Interviewer: The target is a type II toxin-antitoxin system RelE/ParE family toxin from the Parcubacteria group: MNIIRTDDFESSFLKLPLEIQRLYSTQAKRFRENWRDPRLHIKKVRGLAHVFSFRITRRYRVLFYFQNAETAIFFDVDHRKDVYE

The starting antibody Fv, with heavy (HC) and light (LC) chains each numbered sequentially: VH: EVQLVESGGALVQPGRSLRLSCAASGFNFSTVAMHWVRQAPGKGLEWVSGISLNGSPLGYADSVKGRFTISRDNAKNSLYLQVNSLRAEDTALYYCVKDPFYYDRKRGELIVSEYWGQGTLVTVSS VL: DIVMTQFPLSLPVTPGEPASISCRSSQSVLASNGINYLDWYLQKPGQSPQLLIYLASNRLSGVPDRFSGSGSGTDFTLKISRVEAEDVGVYYCMQHYSGHTFGQGTRLEIK

Co-folded model of the target and the binder:
């Protein structure tokens, strides 16, 4: 799985604690090798069509969508933002 | 308003080269993939090439591999197609196309909106 | 590369009647993420193509609800429940599972 990160992702990523940035690298390697790795805890994001997430930790997740079958676009990283329903 | 304006099409002899350009406005160009699609007169659509938001090519149609090169300049909001060693079968209207998918962070949603330019005509004739 | 085959290539219809266009891919466009990477386009006479249906079954905002897409894997269908004069043009399916490939087009005409 090819990974492409948006400018918004990069901005959010640099604000993360350094420990979380390091743990991201482990999870990103897993995603690249097999995006269905159960340690990623892949989920569809409710209320956002075609958007998925994977965990860095229980408190931090990467938001992404698939551009095609071989490429994913990482566009945000946060700790469970409240989306007003 | 989204605008895509192609240029660089011309009447040229076989074996010549052209550089096609597309000027984009009305959206955040650096957040979306872009494509070139061509249509020969009276014929169907053919995808030529695409490029991801970071400038990595998404691929090329077999008919143009090794001859055409896609590129983008996000600082200039511009998409390019270098077309080399042109052949008669490359005669077509070349469309600049914005990929429909991008994430709007302010809205918290994946936006699906698609735009095509009017095209630039390349004619390859002796 | 993935070949997209449309059927029929020419489709004369009477206004008010339904229409159905089939698209078959040479290999599955259903990814492991559960997404079918298949879109439908309409090119009206003298116009640039426009997206109608994305990812097999999702209608783009502003597209009339008489248009619907269905199918999975290798077999896809675009249906128009009641054809109107403004629906005339050439319909293309396009896969973007691996590379990008258009079908040959289906010309919809009023009888």
């Amino acid at each position: 799985m090819n990974i492409i990160r948006t400018d918004d992702f990069e901005s959010s990523f640099l604000k993360l604690p350094l420990e979380i940035q390091r743990l991201y690298s482990t999870q990103a390697k897993r995603f690249r090798e097999n995006w269905r790795d159960p340690r990623l805890h892949i989920k569809k994001v409710r209320g956002l069509a075609h958007v998925f997430s994977f965990r860095i930790t229980r408190r931090y997740r990467v938001l992404f969508y698939f551009q095609n079958a071989e490429t994913a676009i990482f566009f945000d990283v946060d700790h469970r933002k409240d989306v007003y329903e | 308003e989204v605008q895509l304006v192609e240029s660089g099409g011309a009447l040229v002899q076989p074996g010549r080269s052209l550089r096609l350009s597309c000027a984009a406005s009305g959206f955040n160009f650096s957040t979306v993939a872009m494509h070139w699609v061509r249509q020969a007169p009276g014929k169907g659509l053919e995808w030529v090439s695409g490029i991801s938001l970071n400038g990595s090519p998404l691929g090329y149609a077999d008919s143009v591999k090794g001859r055409f090169t896609i590129s983008r300049d996000n600082a200039k909001n511009s998409l390019y197609l270098q077309v080399n060693s042109l052949r008669a079968e490359d005669t077509a209207l070349y469309y600049c196309v914005k990929d429909p998918f991008y994430y709007d962070r302010k809205r918290g949603e994946l936006i699906v909106s698609e735009y095509w330019g009017q095209g630039t005509l390349v004619t390859v004739s002796s | 590369d993935i070949v997209m085959t449309q059927f029929p290539l020419s489709l004369p219809v009477t206004p008010g009647e339904p229409a159905s266009i089939s698209c078959r891919s040479s290999q599955s466009v259903l990814a492991s993420n559960g997404i079918n990477y298949l879109d439908w386009y309409l090119q009206k006479p003298g116009q640039s193509p426009q997206l109608l249906i994305y990812l097999a079954s999702n209608r783009l905002s502003g597209v009339p609800d008489r248009f619907s897409g269905s199918g999975s894997g290798t077999d896809f269908t675009l249906k128009i429940s009641r054809v109107e004069a403004e629906d005339v043009g050439v319909y293309y399916c396009m896969q973007h599972y691996s590379g990008h490939t258009f079908g040959q087009g289906t010309r919809l005409e009023i009888k």

Designer: All structures and binding changes here are computed predictions, unconfirmed by measurement.

Interviewer: The first step makes LC Y37→K in CDR-L1 and LC S98→F in CDR-L3. What happens?

Designer: Predicted affinity is lower, so the starting design remains the current lead. LC Y37 rests against target N68 and A69, while LC S98 grazes target E70. Neither replacement can be placed reliably, leaving the cause unclear.

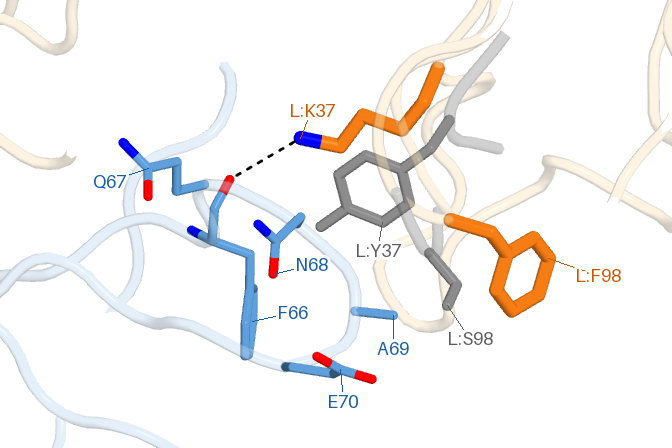
LC Y37→K and S98→F near target N68, A69 and E70, with old side chains gray, new ones orange and target residues blue. Here and below, any dashes link polar atoms that lie close in one sampled model; the description keeps to bonds found in a majority of the models.

Interviewer: What about HC Y102→S and E109→K, in CDR-H3?

Designer: Predicted affinity is essentially unchanged, and neither is kept. Before and after, these positions only skim target Y65 and L48, respectively. HC R105 trades its salt bridge with target D76 for one with D8, possibly an even exchange.

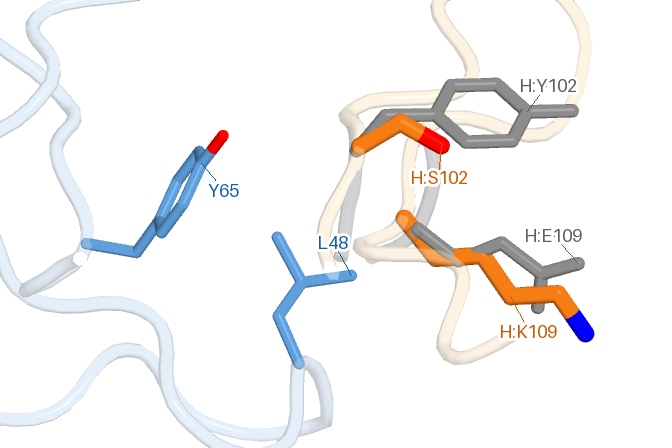
HC Y102→S and E109→K with target Y65 and L48.

Interviewer: And HC Y103→W and G108→R in that loop, with the framework mutation LC Y54→N?

Designer: Together they are expected to enhance affinity, and this becomes the current lead. HC W103 keeps the contact with target F75, which its larger ring may cover better. HC R108, like the glycine, just brushes target L48. LC N54 gives up contact with target H50 while HC F101 gains it, and HC R105 loses its bridge to target D76. No single mutation can take the credit.

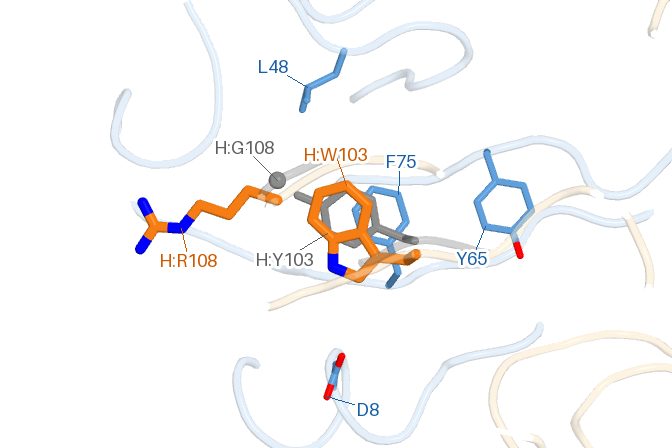
HC Y103→W and G108→R near target L48 and F75.

Interviewer: How do HC L53→E in CDR-H2, HC L110→F in CDR-H3 and LC S32→W in CDR-L1 fare?

Designer: They are expected to reduce affinity and are dropped. HC E53 meets target T6 instead of I4 and I73, nonpolar residues that probably suit leucine better. LC W32 lies against target W35 but loses the serine's hydrogen bonds to W35 and R36. HC F110 retains target H50, V51 and Y65. The pose also shifts, making blame hard to assign.

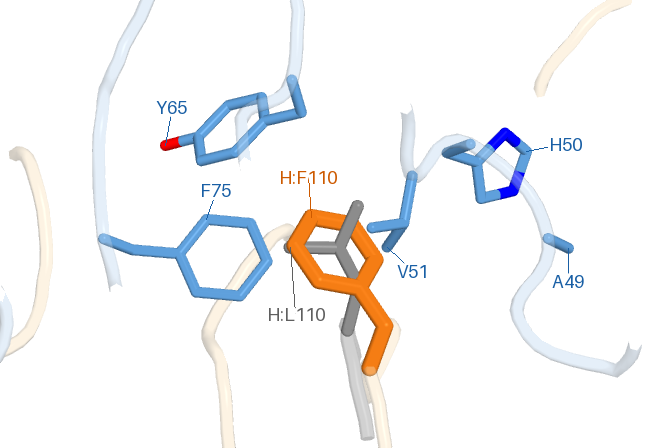
HC L110→F beside target H50, V51 and Y65.

Interviewer: The next step combines HC L58→V in CDR-H2, LC N33→D in CDR-L1 and LC N58→T in CDR-L2.

Designer: Predicted affinity is lower, so the current lead stands. LC T58 loses the asparagine's hydrogen bond to target H50, and HC V58 loses faint contact with target Q67 and N68. LC D33 still sits against target W35 and F66, where a charge may be costly to shield from water.

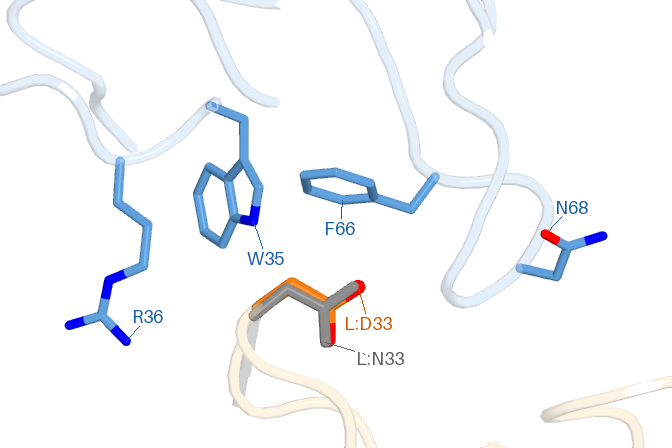
LC N33→D beside target W35 and F66.

Interviewer: What follows from HC S52→L in CDR-H2, LC Y37→F and the reversion LC N54→Y?

Designer: Predicted affinity is higher, and all three enter the current lead. Where the serine hardly reached the target, HC L52 nestles against target I4, Q67 and T71, plausibly filling a gap. LC F37 stays against target N68, though it loses the hydrogen bond to that backbone and the contact with A69. LC Y54 and L55 take over target H50 from HC F101, and LC Y97 gains a backbone hydrogen bond with target A69.

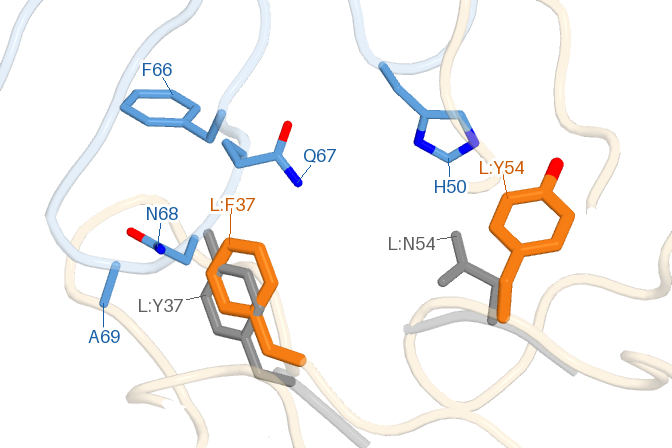
LC Y37→F and N54→Y with target H50, N68 and A69.

Interviewer: Then HC T31→N in CDR-H1, HC L53→Y and LC N33→D?

Designer: This set is expected to reduce affinity and is discarded. HC N31 gains a hydrogen bond to target D8, and HC Y53 bonds to the backbone of target R5 and T6. However, HC Y53 leaves target I73, HC L52 leaves target T71, and LC D33 again puts charge beside aromatic rings. Those costs may outweigh the new bonds.

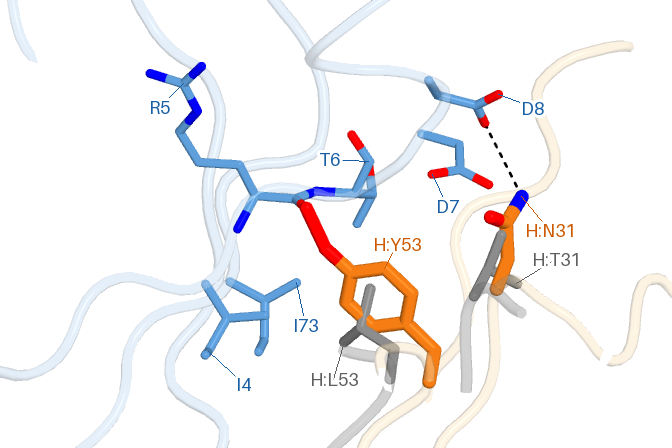
HC L53→Y and T31→N near target R5, T6, D8 and I73.

Interviewer: What of HC A33→D in CDR-H1, with HC W103→Y and E109→K?

Designer: Predicted affinity is far lower, so none is kept. HC D33 hydrogen-bonds to target Q67, but HC L52 loses that residue. HC Y103 bonds to target D76 while giving up L48, HC L110 leaves target H50, and HC K109 has no stable partner. Polar bonds again seem poor payment for lost packing.

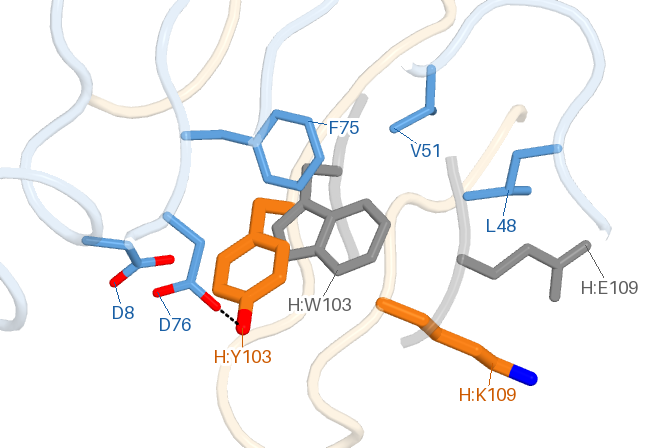
HC W103→Y and E109→K near target L48, F75 and D76.

Interviewer: And HC R105→Q in CDR-H3, with LC S32→I?

Designer: The pair is expected to reduce affinity, leaving the current lead in place. HC Q105 touches target D8 but cannot keep the salt bridge. LC I32 contacts target W35 and R36, with a backbone bond to R36, but loses the hydrogen bond to W35. Either loss could matter.

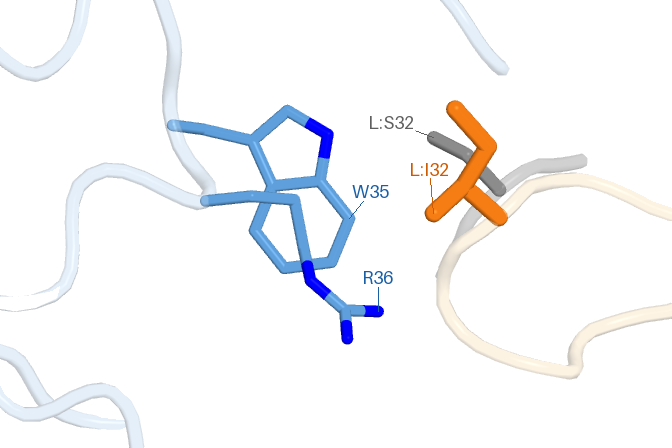
LC S32→I beside target W35 and R36.

Interviewer: What if HC W103→Y and E109→K come without the HC A33 mutation?

Designer: Predicted affinity is lower, and the pair is dropped. HC Y103 keeps target F75 but loses L48, which HC K109 only grazes. Since that lysine appeared in a neutral step, losing tryptophan is the likelier cause. The milder decline here also suggests that HC A33→D did harm of its own.

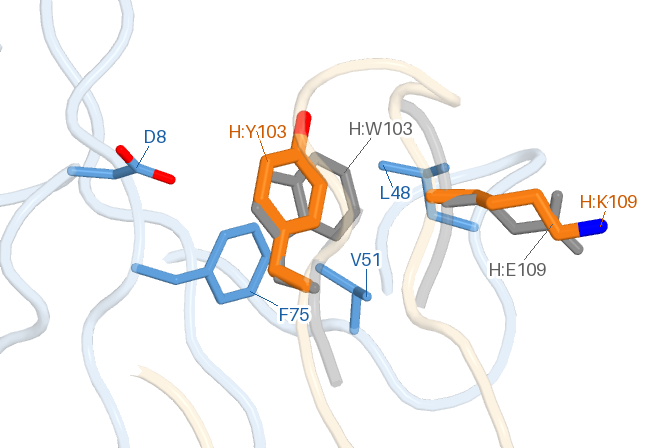
HC W103→Y and E109→K with target L48, V51 and F75.

Interviewer: Next come HC T31→P, HC R108→S and LC F37→I.

Designer: They are expected to reduce affinity sharply, so the current lead holds. Both HC positions keep their marginal contacts. LC I37 touches target A69 as well as N68, but LC A31 loses target A69, LC I35 loses target F66, and LC Y97 loses its backbone bond. The ring may support these neighbors, though proline could also distort CDR-H1.

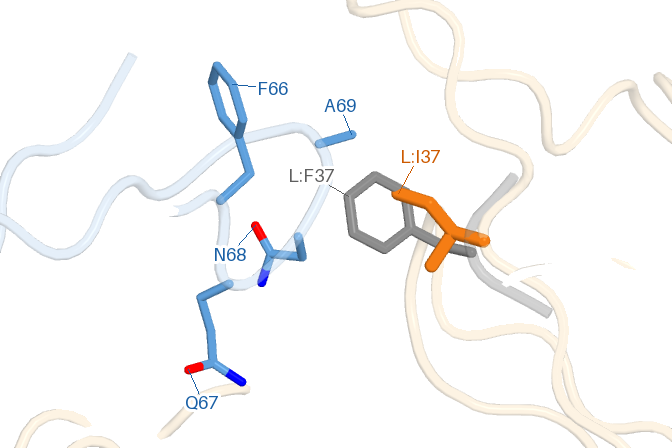
LC F37→I near target F66, N68 and A69.

Interviewer: How about HC A33→H with LC N33→L and F37→N?

Designer: Predicted affinity is much lower, and these are set aside. HC H33 gains a hydrogen bond to target Q67 and contact with I73, but HC L52 and L53 lose those respective partners, suggesting crowding. LC L33 adds target I42 and F52, while LC N37 scarcely reaches target N68. Losing the ring may again contribute.

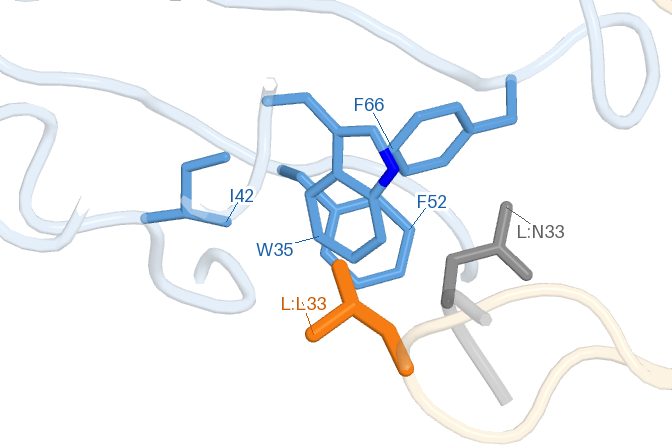
LC N33→L among target W35, I42, F52 and F66.

Interviewer: And HC N54→T in CDR-H2, with HC W103→Y and R108→G?

Designer: This step is expected to reduce affinity and is not kept. HC T54 preserves contact with target I4, and HC G108 still skims target L48. HC Y103 again loses L48, a plausible cause, even though HC R105 gains bonds to target S12 and D76.

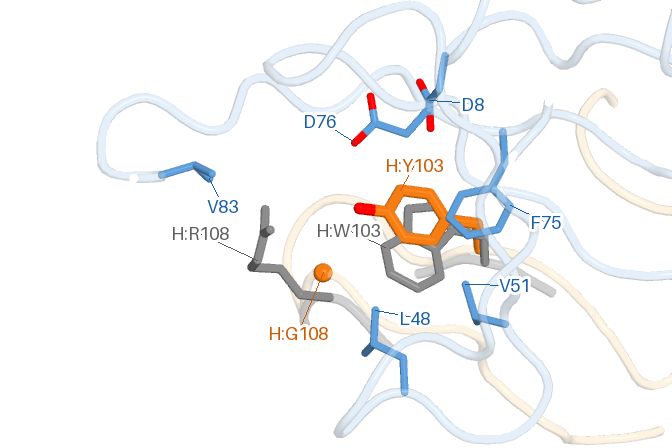
HC W103→Y and R108→G near target L48, F75 and D76.

Interviewer: What does HC L53→Y do alongside LC L55→N in CDR-L2?

Designer: Predicted affinity is far lower, so both are dropped. HC Y53 again trades target I73 for backbone hydrogen bonds, and HC L52 loses target T71. LC N55 largely withdraws from target H50, and a new hydrogen bond from LC Y54 to that histidine apparently cannot compensate.

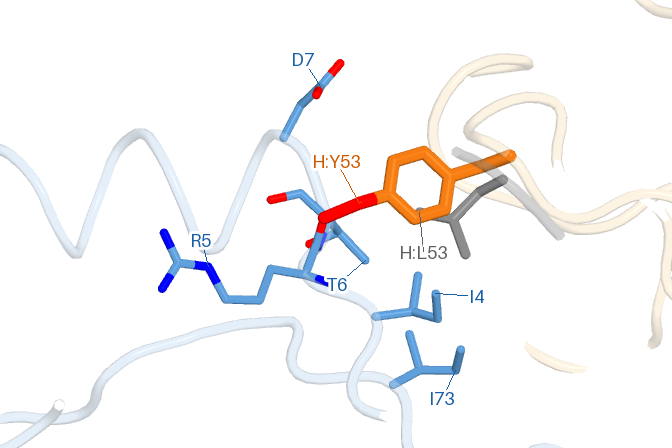
HC L53→Y beside target I4, R5, T6 and I73.

Interviewer: And HC T31→S with LC H96→T in CDR-L3?

Designer: They are expected to enhance affinity and join the current lead. HC S31 brushes target T6 and D7 instead of Y65, while LC T96, like the histidine, only grazes target Q67 and N68. Such faint contacts do not explain the gain.

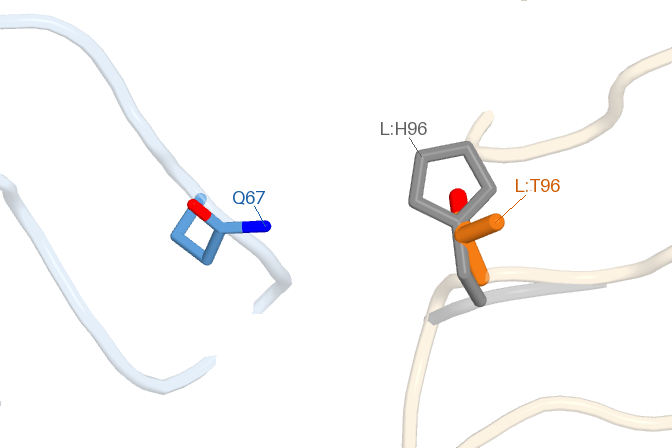
LC H96→T near target Q67.

Interviewer: Which design is best overall?

Designer: That one, with predicted affinity far higher than at the start and a confidently modelled interface. It carries HC T31→S, S52→L, Y103→W and G108→R, plus LC Y37→F and H96→T: VH: EVQLVESGGALVQPGRSLRLSCAASGFNFSSVAMHWVRQAPGKGLEWVSGILLNGSPLGYADSVKGRFTISRDNAKNSLYLQVNSLRAEDTALYYCVKDPFYWDRKRRELIVSEYWGQGTLVTVSS VL: DIVMTQFPLSLPVTPGEPASISCRSSQSVLASNGINFLDWYLQKPGQSPQLLIYLASNRLSGVPDRFSGSGSGTDFTLKISRVEAEDVGVYYCMQTYSGHTFGQGTRLEIK

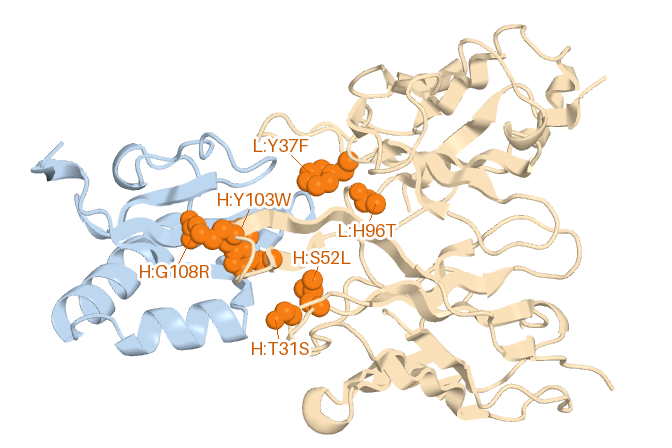
The final complex, with the target pale blue, the binder pale orange and side chains differing from the start as orange spheres.

Interviewer: So what does this target want from a binder?

Designer: The predictions favor nonpolar packing: leucines at HC 52 and 53 over target I4, T71 and I73, tryptophan at HC 103 across target L48 and F75, and an aromatic ring at LC 37 against target N68. HC L110, LC Y54 and LC L55 surround target H50. They also favor keeping particular polar links, from HC R105 to target D8 and LC S32 to target W35. In the final model, HC R108 also bridges to target D76.

They disfavor charge at HC 33, HC 53 or LC 33, bulk at HC 33 or LC 32, and trading established packing for extra hydrogen bonds. Because the mutations come in groups, these preferences for individual positions remain inferences.